# Substitutions in a minibinder against a cyanobacterial DUF4351 protein

The target is a DUF4351 domain-containing protein from Cyanophyceae.

Target sequence, possibly one domain of the protein: MLDYYVRLKRLYKCSIIQVVIFLQETDDEIAFTEEYQEDLTIHRYRAVRMWEQKASLFLGNSALLPLAPLCRTDSPRELLSQVAQEVATIADRETRQNTAAYTEILAGLRFEKELIRQLLSEDTMQESVIYQDILQKGKQLEACSLCISLLSERFGEVDESILQKVQALNTDKLEALCRELFKMSGINDLVTWFEQNASS

Starting binder sequence: GKKRIHIIIVADPESNLFSPYPGEEYDFEVDDVDNVPVSSERYKMLIRLFVNSFKSLFEGITRIRVIFKKDGDTKILKIELPN

Folding the sequences together gives this model.
Amino acid sequence: MLDYYVRLKRLYKCSIIQVVIFLQETDDEIAFTEEYQEDLTIHRYRAVRMWEQKASLFLGNSALLPLAPLCRTDSPRELLSQVAQEVATIADRETRQNTAAYTEILAGLRFEKELIRQLLSEDTMQESVIYQDILQKGKQLEACSLCISLLSERFGEVDESILQKVQALNTDKLEALCRELFKMSGINDLVTWFEQNASS
Amino acid sequence: GKKRIHIIIVADPESNLFSPYPGEEYDFEVDDVDNVPVSSERYKMLIRLFVNSFKSLFEGITRIRVIFKKDGDTKILKIELPN
Repeated sequence: MLDYYVRLKRLYKCSIIQVVIFLQETDDEIAFTEEYQEDLTIHRYRAVRMWEQKASLFLGNSALLPLAPLCRTDSPRELLSQVAQEVATIADRETRQNTAAYTEILAGLRFEKELIRQLLSEDTMQESVIYQDILQKGKQLEACSLCISLLSERFGEVDESILQKVQALNTDKLEALCRELFKMSGINDLVTWFEQNASS
Repeated sequence: GKKRIHIIIVADPESNLFSPYPGEEYDFEVDDVDNVPVSSERYKMLIRLFVNSFKSLFEGITRIRVIFKKDGDTKILKIELPN
């Protein structure tokens, strides 16, 4: 690591600065020490703890606005409400809708889903490509959870490699797999199903 | 001298808002963001979100790595220098 770092500096004629951004409040020492030791090498980095950042840096800029709910505040709900108000005032429709979807994702690290939905208009988000992707992922997650539960009941403990393959299926294929489980006699039928249905 | 800033983003995926499949890691040059081999549209959007957000905060960002913590392990922080 150190030798590689020295060679890289000579090739690029620059210093490399590592910035670690912690999105969620934590007591873990690594968020505060700004260095860690791996083998005999000390790695230095700058830690940015979002819960210590001034919200004013993030408000008023649509590129930064989705991060603002994670900033330092004495009144988290009031901060989220202010962010939602600023999102609503974005003039460009596509930017407004995408920013709302990004804000929902990041605010979910700190706030309950119902509060986020209450403050961020669902009509604004429904027309967003980002919102449609979140909705489809939510549907996939629910179908996946059901499918894994059924597999566990049918075959007992399910191998991690199989779980990963199930988790990679889209919603339509997960629903098809759930319907086919009644016809399967064992794990080999499941492997065969994946070979026929989980392609490219 | 010229600065190269590498961003490492740490999040706890217990909420599954980033991914229902924690443990994924993405490491890319910001100039190559559109060419990152990501099969999921959700991951492409997250990568673009972080590029847009952190280019507004830091001059000279050239590399971003996104690390979702594995379940229960908050001490895994991989800091690697690029070639």

Every structure and binding outcome here is a computed prediction, not an experimental measurement.

1. What does Pro82Glu, in the binder's last strand, do to the starting design? It is predicted to improve binding. The proline only grazes the target's Leu8, and the glutamate has no lasting partner on the target. The binder settles into a different position, however: its Met45 now meets target Ile105, while its Leu17 leaves that residue and its Ile7 leaves target Val19. Proline lacks a backbone NH and often fits poorly in a strand, so the benefit may come through the binder's own fold. Glu82 is carried forward, and this design becomes the incumbent, the best so far and the basis for the next round.

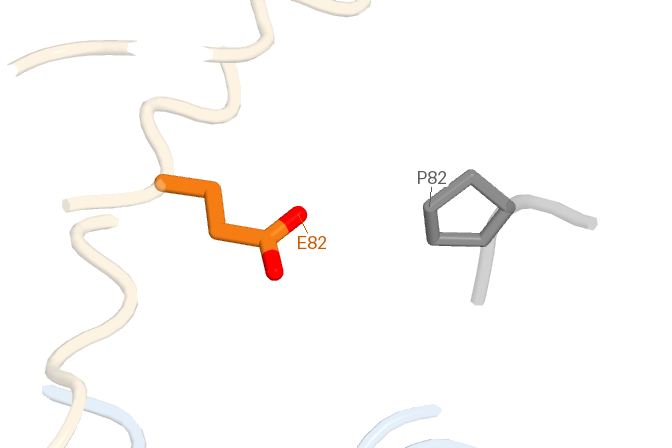
Pro82Glu is shown with the old binder laid onto the new pose, the old side chain gray and the new one orange; target residues are blue in close-ups, but none is near enough to appear here. Here and below, any dashes link polar atoms that lie close in one sampled model; the text counts only contacts that most of the models share.

2. How does the binder fare with Val10Lys + Asp12Leu? The pair is expected to enhance affinity. Position 10 lies in the binder's first strand, which pairs with a strand of the target. Like the valine, the lysine makes backbone hydrogen bonds with target Ile21 and Leu23 and rests against Phe22, but it also reaches target Val20. In the following loop, Leu12 keeps the aspartate's backbone hydrogen bond to target Gln24 and adds packing against that residue. Elsewhere, binder Met45 loses touch with target Tyr102. The long aliphatic stem of lysine and the nonpolar leucine plausibly cover more of the target, though neither can be given the credit alone. Both join the incumbent.

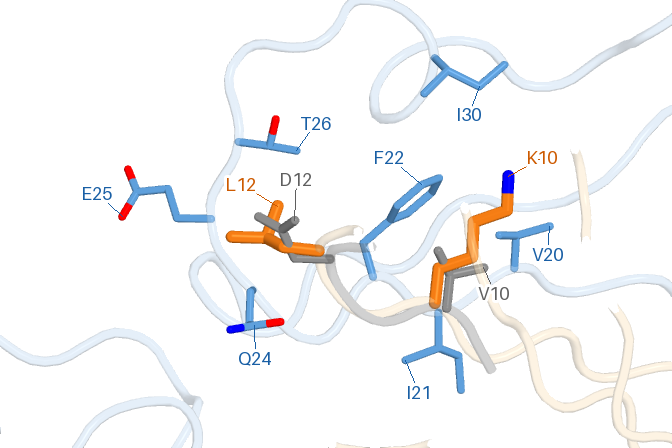
Val10Lys + Asp12Leu are shown with target Val20, Ile21, Phe22, Gln24, Glu25, Thr26 and Ile30.

3. What comes of Lys3Tyr + Leu12His, at opposite ends of the binder's first strand? Predicted binding stays about the same. Lys3 lies against target Ile17, whereas the tyrosine lies against target Lys9. His12 preserves the leucine's backbone hydrogen bond and packing with target Gln24, and adds a hydrogen bond to the backbone of target Glu25. Binder Ile8 also picks up target Gln18. The new contacts bring no net advantage, either because each substitution is neutral or because their effects cancel. The incumbent keeps Lys3 and Leu12.

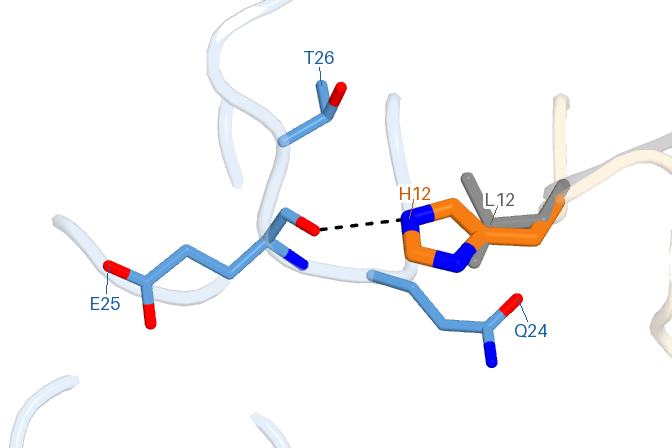
Leu12His is shown beside target Gln24, Glu25 and Thr26.

4. What happens when Arg4Tyr places an aromatic ring early in the binder's first strand? It is predicted to weaken binding greatly. Arg4 makes backbone hydrogen bonds with target Ser15 and Ile17. The tyrosine keeps the pairing with Ile17 and leans on target Ile16, but lets go of Ser15. The binder also shifts: its Ile9 and Met45 gain target Ile21 and Tyr102, respectively, while its Phe50 and Phe54 lose target Leu106 and Leu67. A flexible, positively charged side chain may suit this site better than a rigid ring. Arg4 stays.

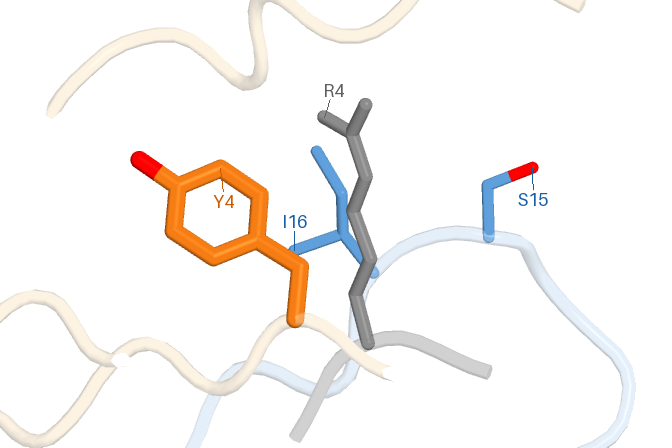
Arg4Tyr is shown with target Ser15 and Ile16, the old binder laid onto the new pose.

5. What is the effect of Val36Ile, which adds one carbon to a binder loop? It is expected to reduce affinity sharply. Neither valine nor isoleucine makes sustained contact with the target. At the binder's helix, Met45 gains target Tyr102, while Phe50 parts from target Leu106 and Phe54 from target Leu67. The larger side chain might disturb the binder's internal packing, but the contacts do not explain a loss of this size. The substitution is dropped.

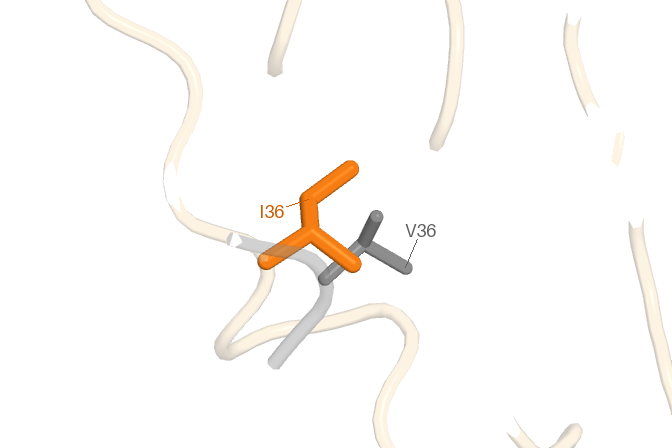
Val36Ile is shown with no target residue close enough to be drawn.

6. How does Ala11His play out in the loop just after the binder's first strand? Binding is predicted to be severely impaired. The alanine only brushes target Gln24, and the histidine makes similarly faint contact with target Phe22, Leu23 and Gln24. Meanwhile the binder moves, and its neighbouring Leu12 loses both its backbone hydrogen bond and its packing with Gln24. Binder Phe50 also leaves target Leu106, although binder Ile9 gains target Ile21 and binder Leu17 gains target Ile105. A likely reading is that the loop needs a small residue here to lie close to the target. The incumbent retains Ala11.

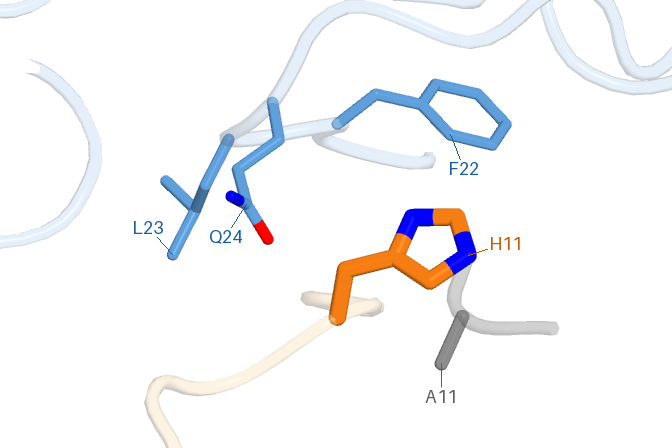
Ala11His is shown next to target Phe22, Leu23 and Gln24.

7. What do Leu49Met + Ser56Phe do in the binder's helix? Together they are predicted to weaken binding. Leu49 sits against Tyr102, Ile105 and Leu106 on a target helix, and the methionine keeps Tyr102 and Leu106 while exchanging Ile105 for target Pro66. Ser56 lightly touches target Asn61, Ala63 and Leu64, whereas the much larger phenylalanine finds no stable contact. Binder Leu57 gains target Tyr5, and binder Phe50 and Phe54 lose target Leu106 and Leu67. Branched leucine may fit its patch better, or the new ring may be left without a surface to cover, but this round cannot separate the two. Neither substitution is kept.

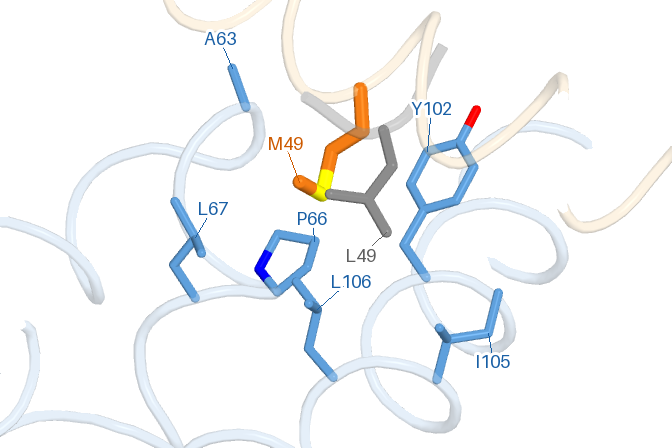
Leu49Met is shown among target Ala63, Pro66, Leu67, Tyr102, Ile105 and Leu106.

8. What follows from Met45Gly, earlier in the same binder helix? A large reduction in affinity is expected. Met45 rests on target Ile105, and with glycine in its place the binder cannot be positioned reliably on the target, so there are no new contacts to describe. Glycine removes a hydrophobic side chain and also tends to destabilize helices. Either effect could account for the result. Met45 remains in the incumbent.

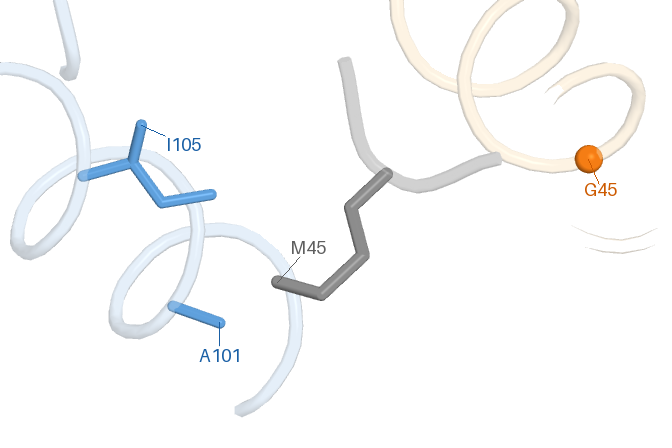
Met45Gly is shown with target Ala101 and Ile105, the variant laid onto the earlier design's pose.

9. Where does Lys2His, in the loop at the binder's N terminus, leave the design? Its expected affinity is essentially unchanged. The lysine skims target Cys14 and Ser15, and the histidine skims only Ser15. With so little of either side chain engaged, this position probably contributes little to the interface. The incumbent continues with Lys2.

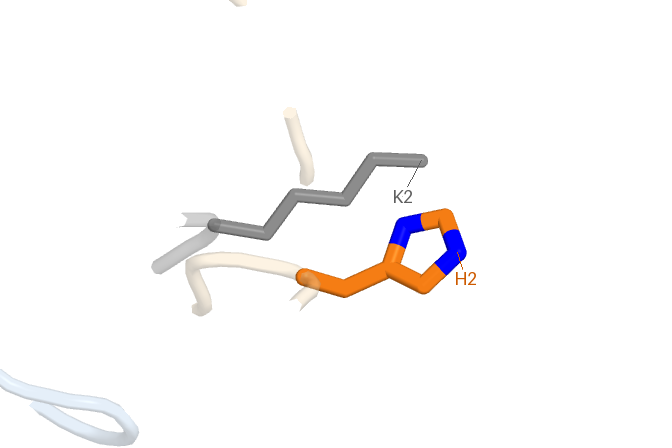
Lys2His is shown with the old binder laid onto the new pose and no target residue near enough to draw.

10. How does the binder's helix respond to Leu49Tyr? The substitution is predicted to impair binding. Like the leucine, the tyrosine contacts target Tyr102 and Leu106. It gives up target Ile105, reaches Pro66 and Leu67, and forms a hydrogen bond to the backbone of target Ala63, while binder Ser53 loses its own bond to that backbone. Nearby, binder Phe50 switches from target Leu106 to Ile21, binder Leu46 takes up Leu106, and binder Ile7 loses Ile21. The tyrosine thus touches more of the target, apparently at its neighbours' expense. Both replacements of Leu49 so far lose Ile105, which suggests that leucine's shape fits this patch. Leu49 is retained.

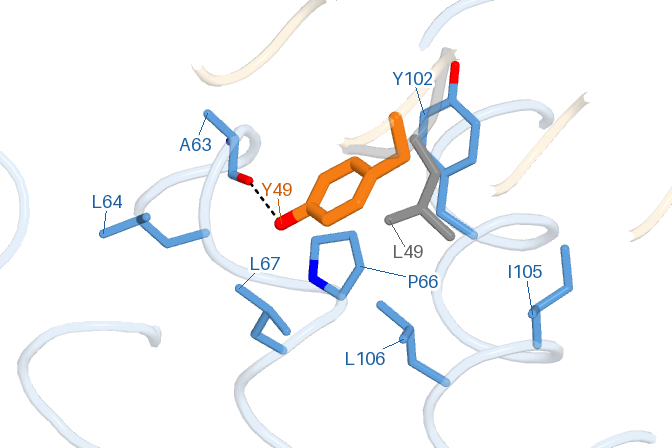
Leu49Tyr is shown among target Ala63, Leu64, Pro66, Leu67, Tyr102, Ile105 and Leu106.

11. What does Lys3Phe do at the start of the binder's first strand? It makes no appreciable difference to predicted binding. The lysine's contact with target Ile17 disappears, and the phenylalanine merely grazes target Ser15. Together with the tyrosine in round 3, this suggests that position 3 depends on neither a positive charge nor contact with Ile17. The incumbent is unchanged.

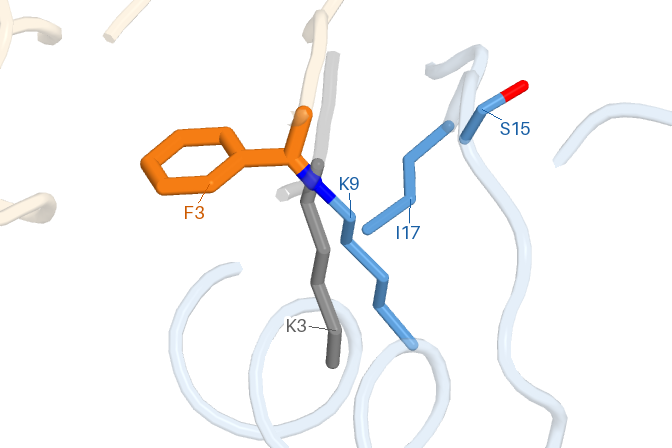
Lys3Phe is shown with target Lys9, Ser15 and Ile17.

12. What is the result of Leu17Val, in a binder loop facing a target helix? Binding is predicted to be much weaker. The leucine reaches target Leu106 and Leu109, whereas the shorter valine meets Ile105 instead. The binder changes position, its Met45 gaining target Tyr102 and its Phe50 and Phe54 losing target Leu106 and Leu67. Since leucine and valine are both hydrophobic, the difference probably lies in reach and shape. Leu17 stays.

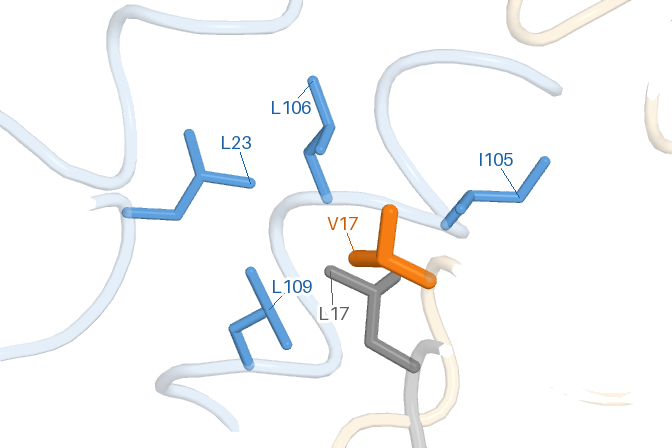
Leu17Val is shown with target Leu23, Ile105, Leu106 and Leu109.

13. What happens when Arg48Lys exchanges one basic residue for another in the binder's helix? Affinity is expected to hold about level. Both side chains lie against target Tyr102, and no other contact changes. Each offers a long aliphatic stem and a positive tip, features that suit an aromatic neighbour, so arginine's guanidinium group appears dispensable here. With no gain from the exchange, the incumbent keeps Arg48.

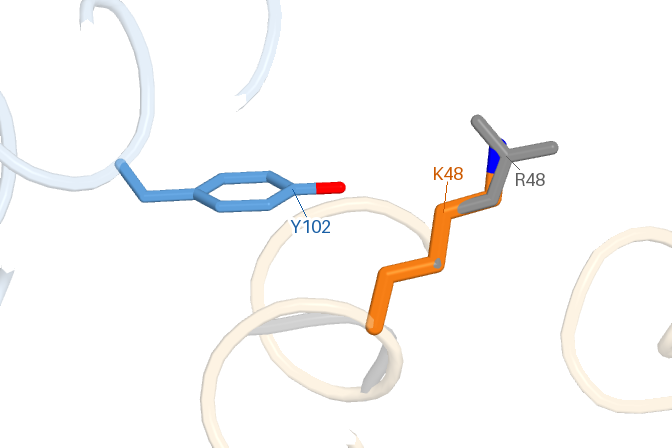
Arg48Lys is shown beside target Tyr102, the old binder laid onto the new pose.

14. How does Arg4Phe fare in the binder's first strand? It is predicted to impair binding greatly. The phenylalanine preserves the arginine's backbone hydrogen bonds with target Ser15 and Ile17, and binder Ile9 and Met45 even gain target Ile21 and Tyr102, so the contacts offer no explanation. The result does suggest that the broken Ser15 pairing in round 4 is not the main problem there. What the two variants share is an aromatic ring in place of a positive charge, and either the ring or the missing charge could be responsible. Arg4 is kept.

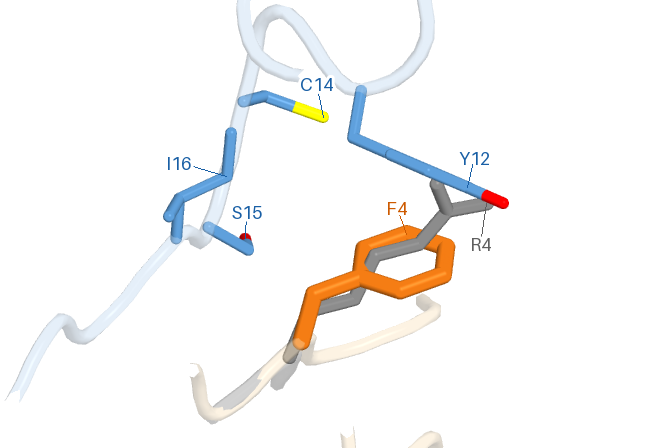
Arg4Phe is shown with target Tyr12, Cys14, Ser15 and Ile16, the old binder laid onto the new pose.

15. What comes of Ser53Val, which puts a nonpolar side chain in place of a polar one on the binder's helix? It is predicted to strengthen binding. The serine forms a hydrogen bond to the backbone of target Ala63. The valine gives that up and nestles against target Leu64 and Leu67, while binder Ser56 gains a hydrogen bond to target Asn61. A compact hydrophobic group plausibly suits these leucines better than a hydroxyl does. Binder Phe50 and Phe54 lose target Leu106 and Leu67 here too, so those losses alone are unlikely to explain the earlier setbacks. Val53 enters the incumbent.

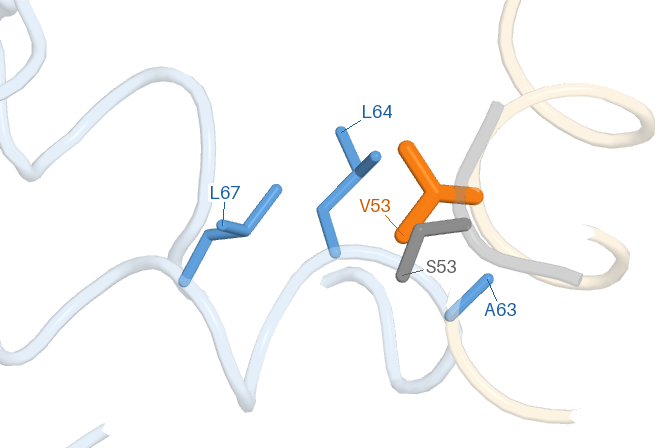
Ser53Val is shown with target Ala63, Leu64 and Leu67.

The best design overall carries Val10Lys + Asp12Leu + Ser53Val + Pro82Glu. It is predicted to bind far better than the starting design, and its interface is modelled with confidence.

Final binder sequence: GKKRIHIIIKALPESNLFSPYPGEEYDFEVDDVDNVPVSSERYKMLIRLFVNVFKSLFEGITRIRVIFKKDGDTKILKIELEN

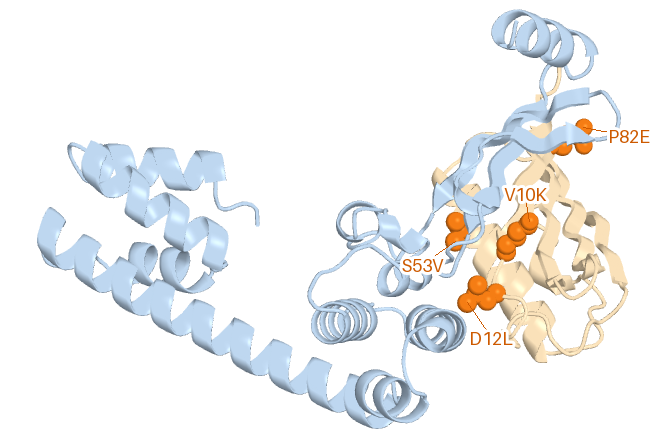
The whole final complex is shown with the target pale blue, the binder pale orange and the side chains that differ from the start as orange spheres.

What, then, does this target want from a binder? The predictions favor a strand that pairs with the target's backbone from Ser15 to Leu23, through binder Arg4, His6, Ile8 and Lys10, while binder Ile7 and Ile9 supply hydrophobic contact with target Ile21 and Leu23. At the far end of that strand, they favor Lys10 and Leu12 as a pair, covering target Val20, Phe22 and Gln24, with a small alanine between them.

They also favor well-fitted nonpolar side chains against the target's helices and the adjoining loop. Binder Leu17 reaches target Leu106 and Leu109, binder Met45 covers target Ala101, Tyr102 and Ile105, and binder Leu49 meets target Tyr102 and Leu106. Further along the binder's helix, Val53 fits against target Leu64 and Leu67, Phe54 against target Ile21 and Leu57 against target Leu64, with Ser56 adding a hydrogen bond to target Asn61. Away from the interface, glutamate is preferred to proline at binder position 82. Binder positions 2, 3 and 48 tolerate the replacements tried but gain nothing from them.

In the binder, the predictions argue against an aromatic ring at position 4, histidine at 11, the shorter valine at 17, isoleucine at 36, glycine at 45, tyrosine at 49 and the combination Leu49Met + Ser56Phe. Extra contacts at one residue are a poor guide to predicted affinity, and each substitution is best judged along with what happens to its neighbours.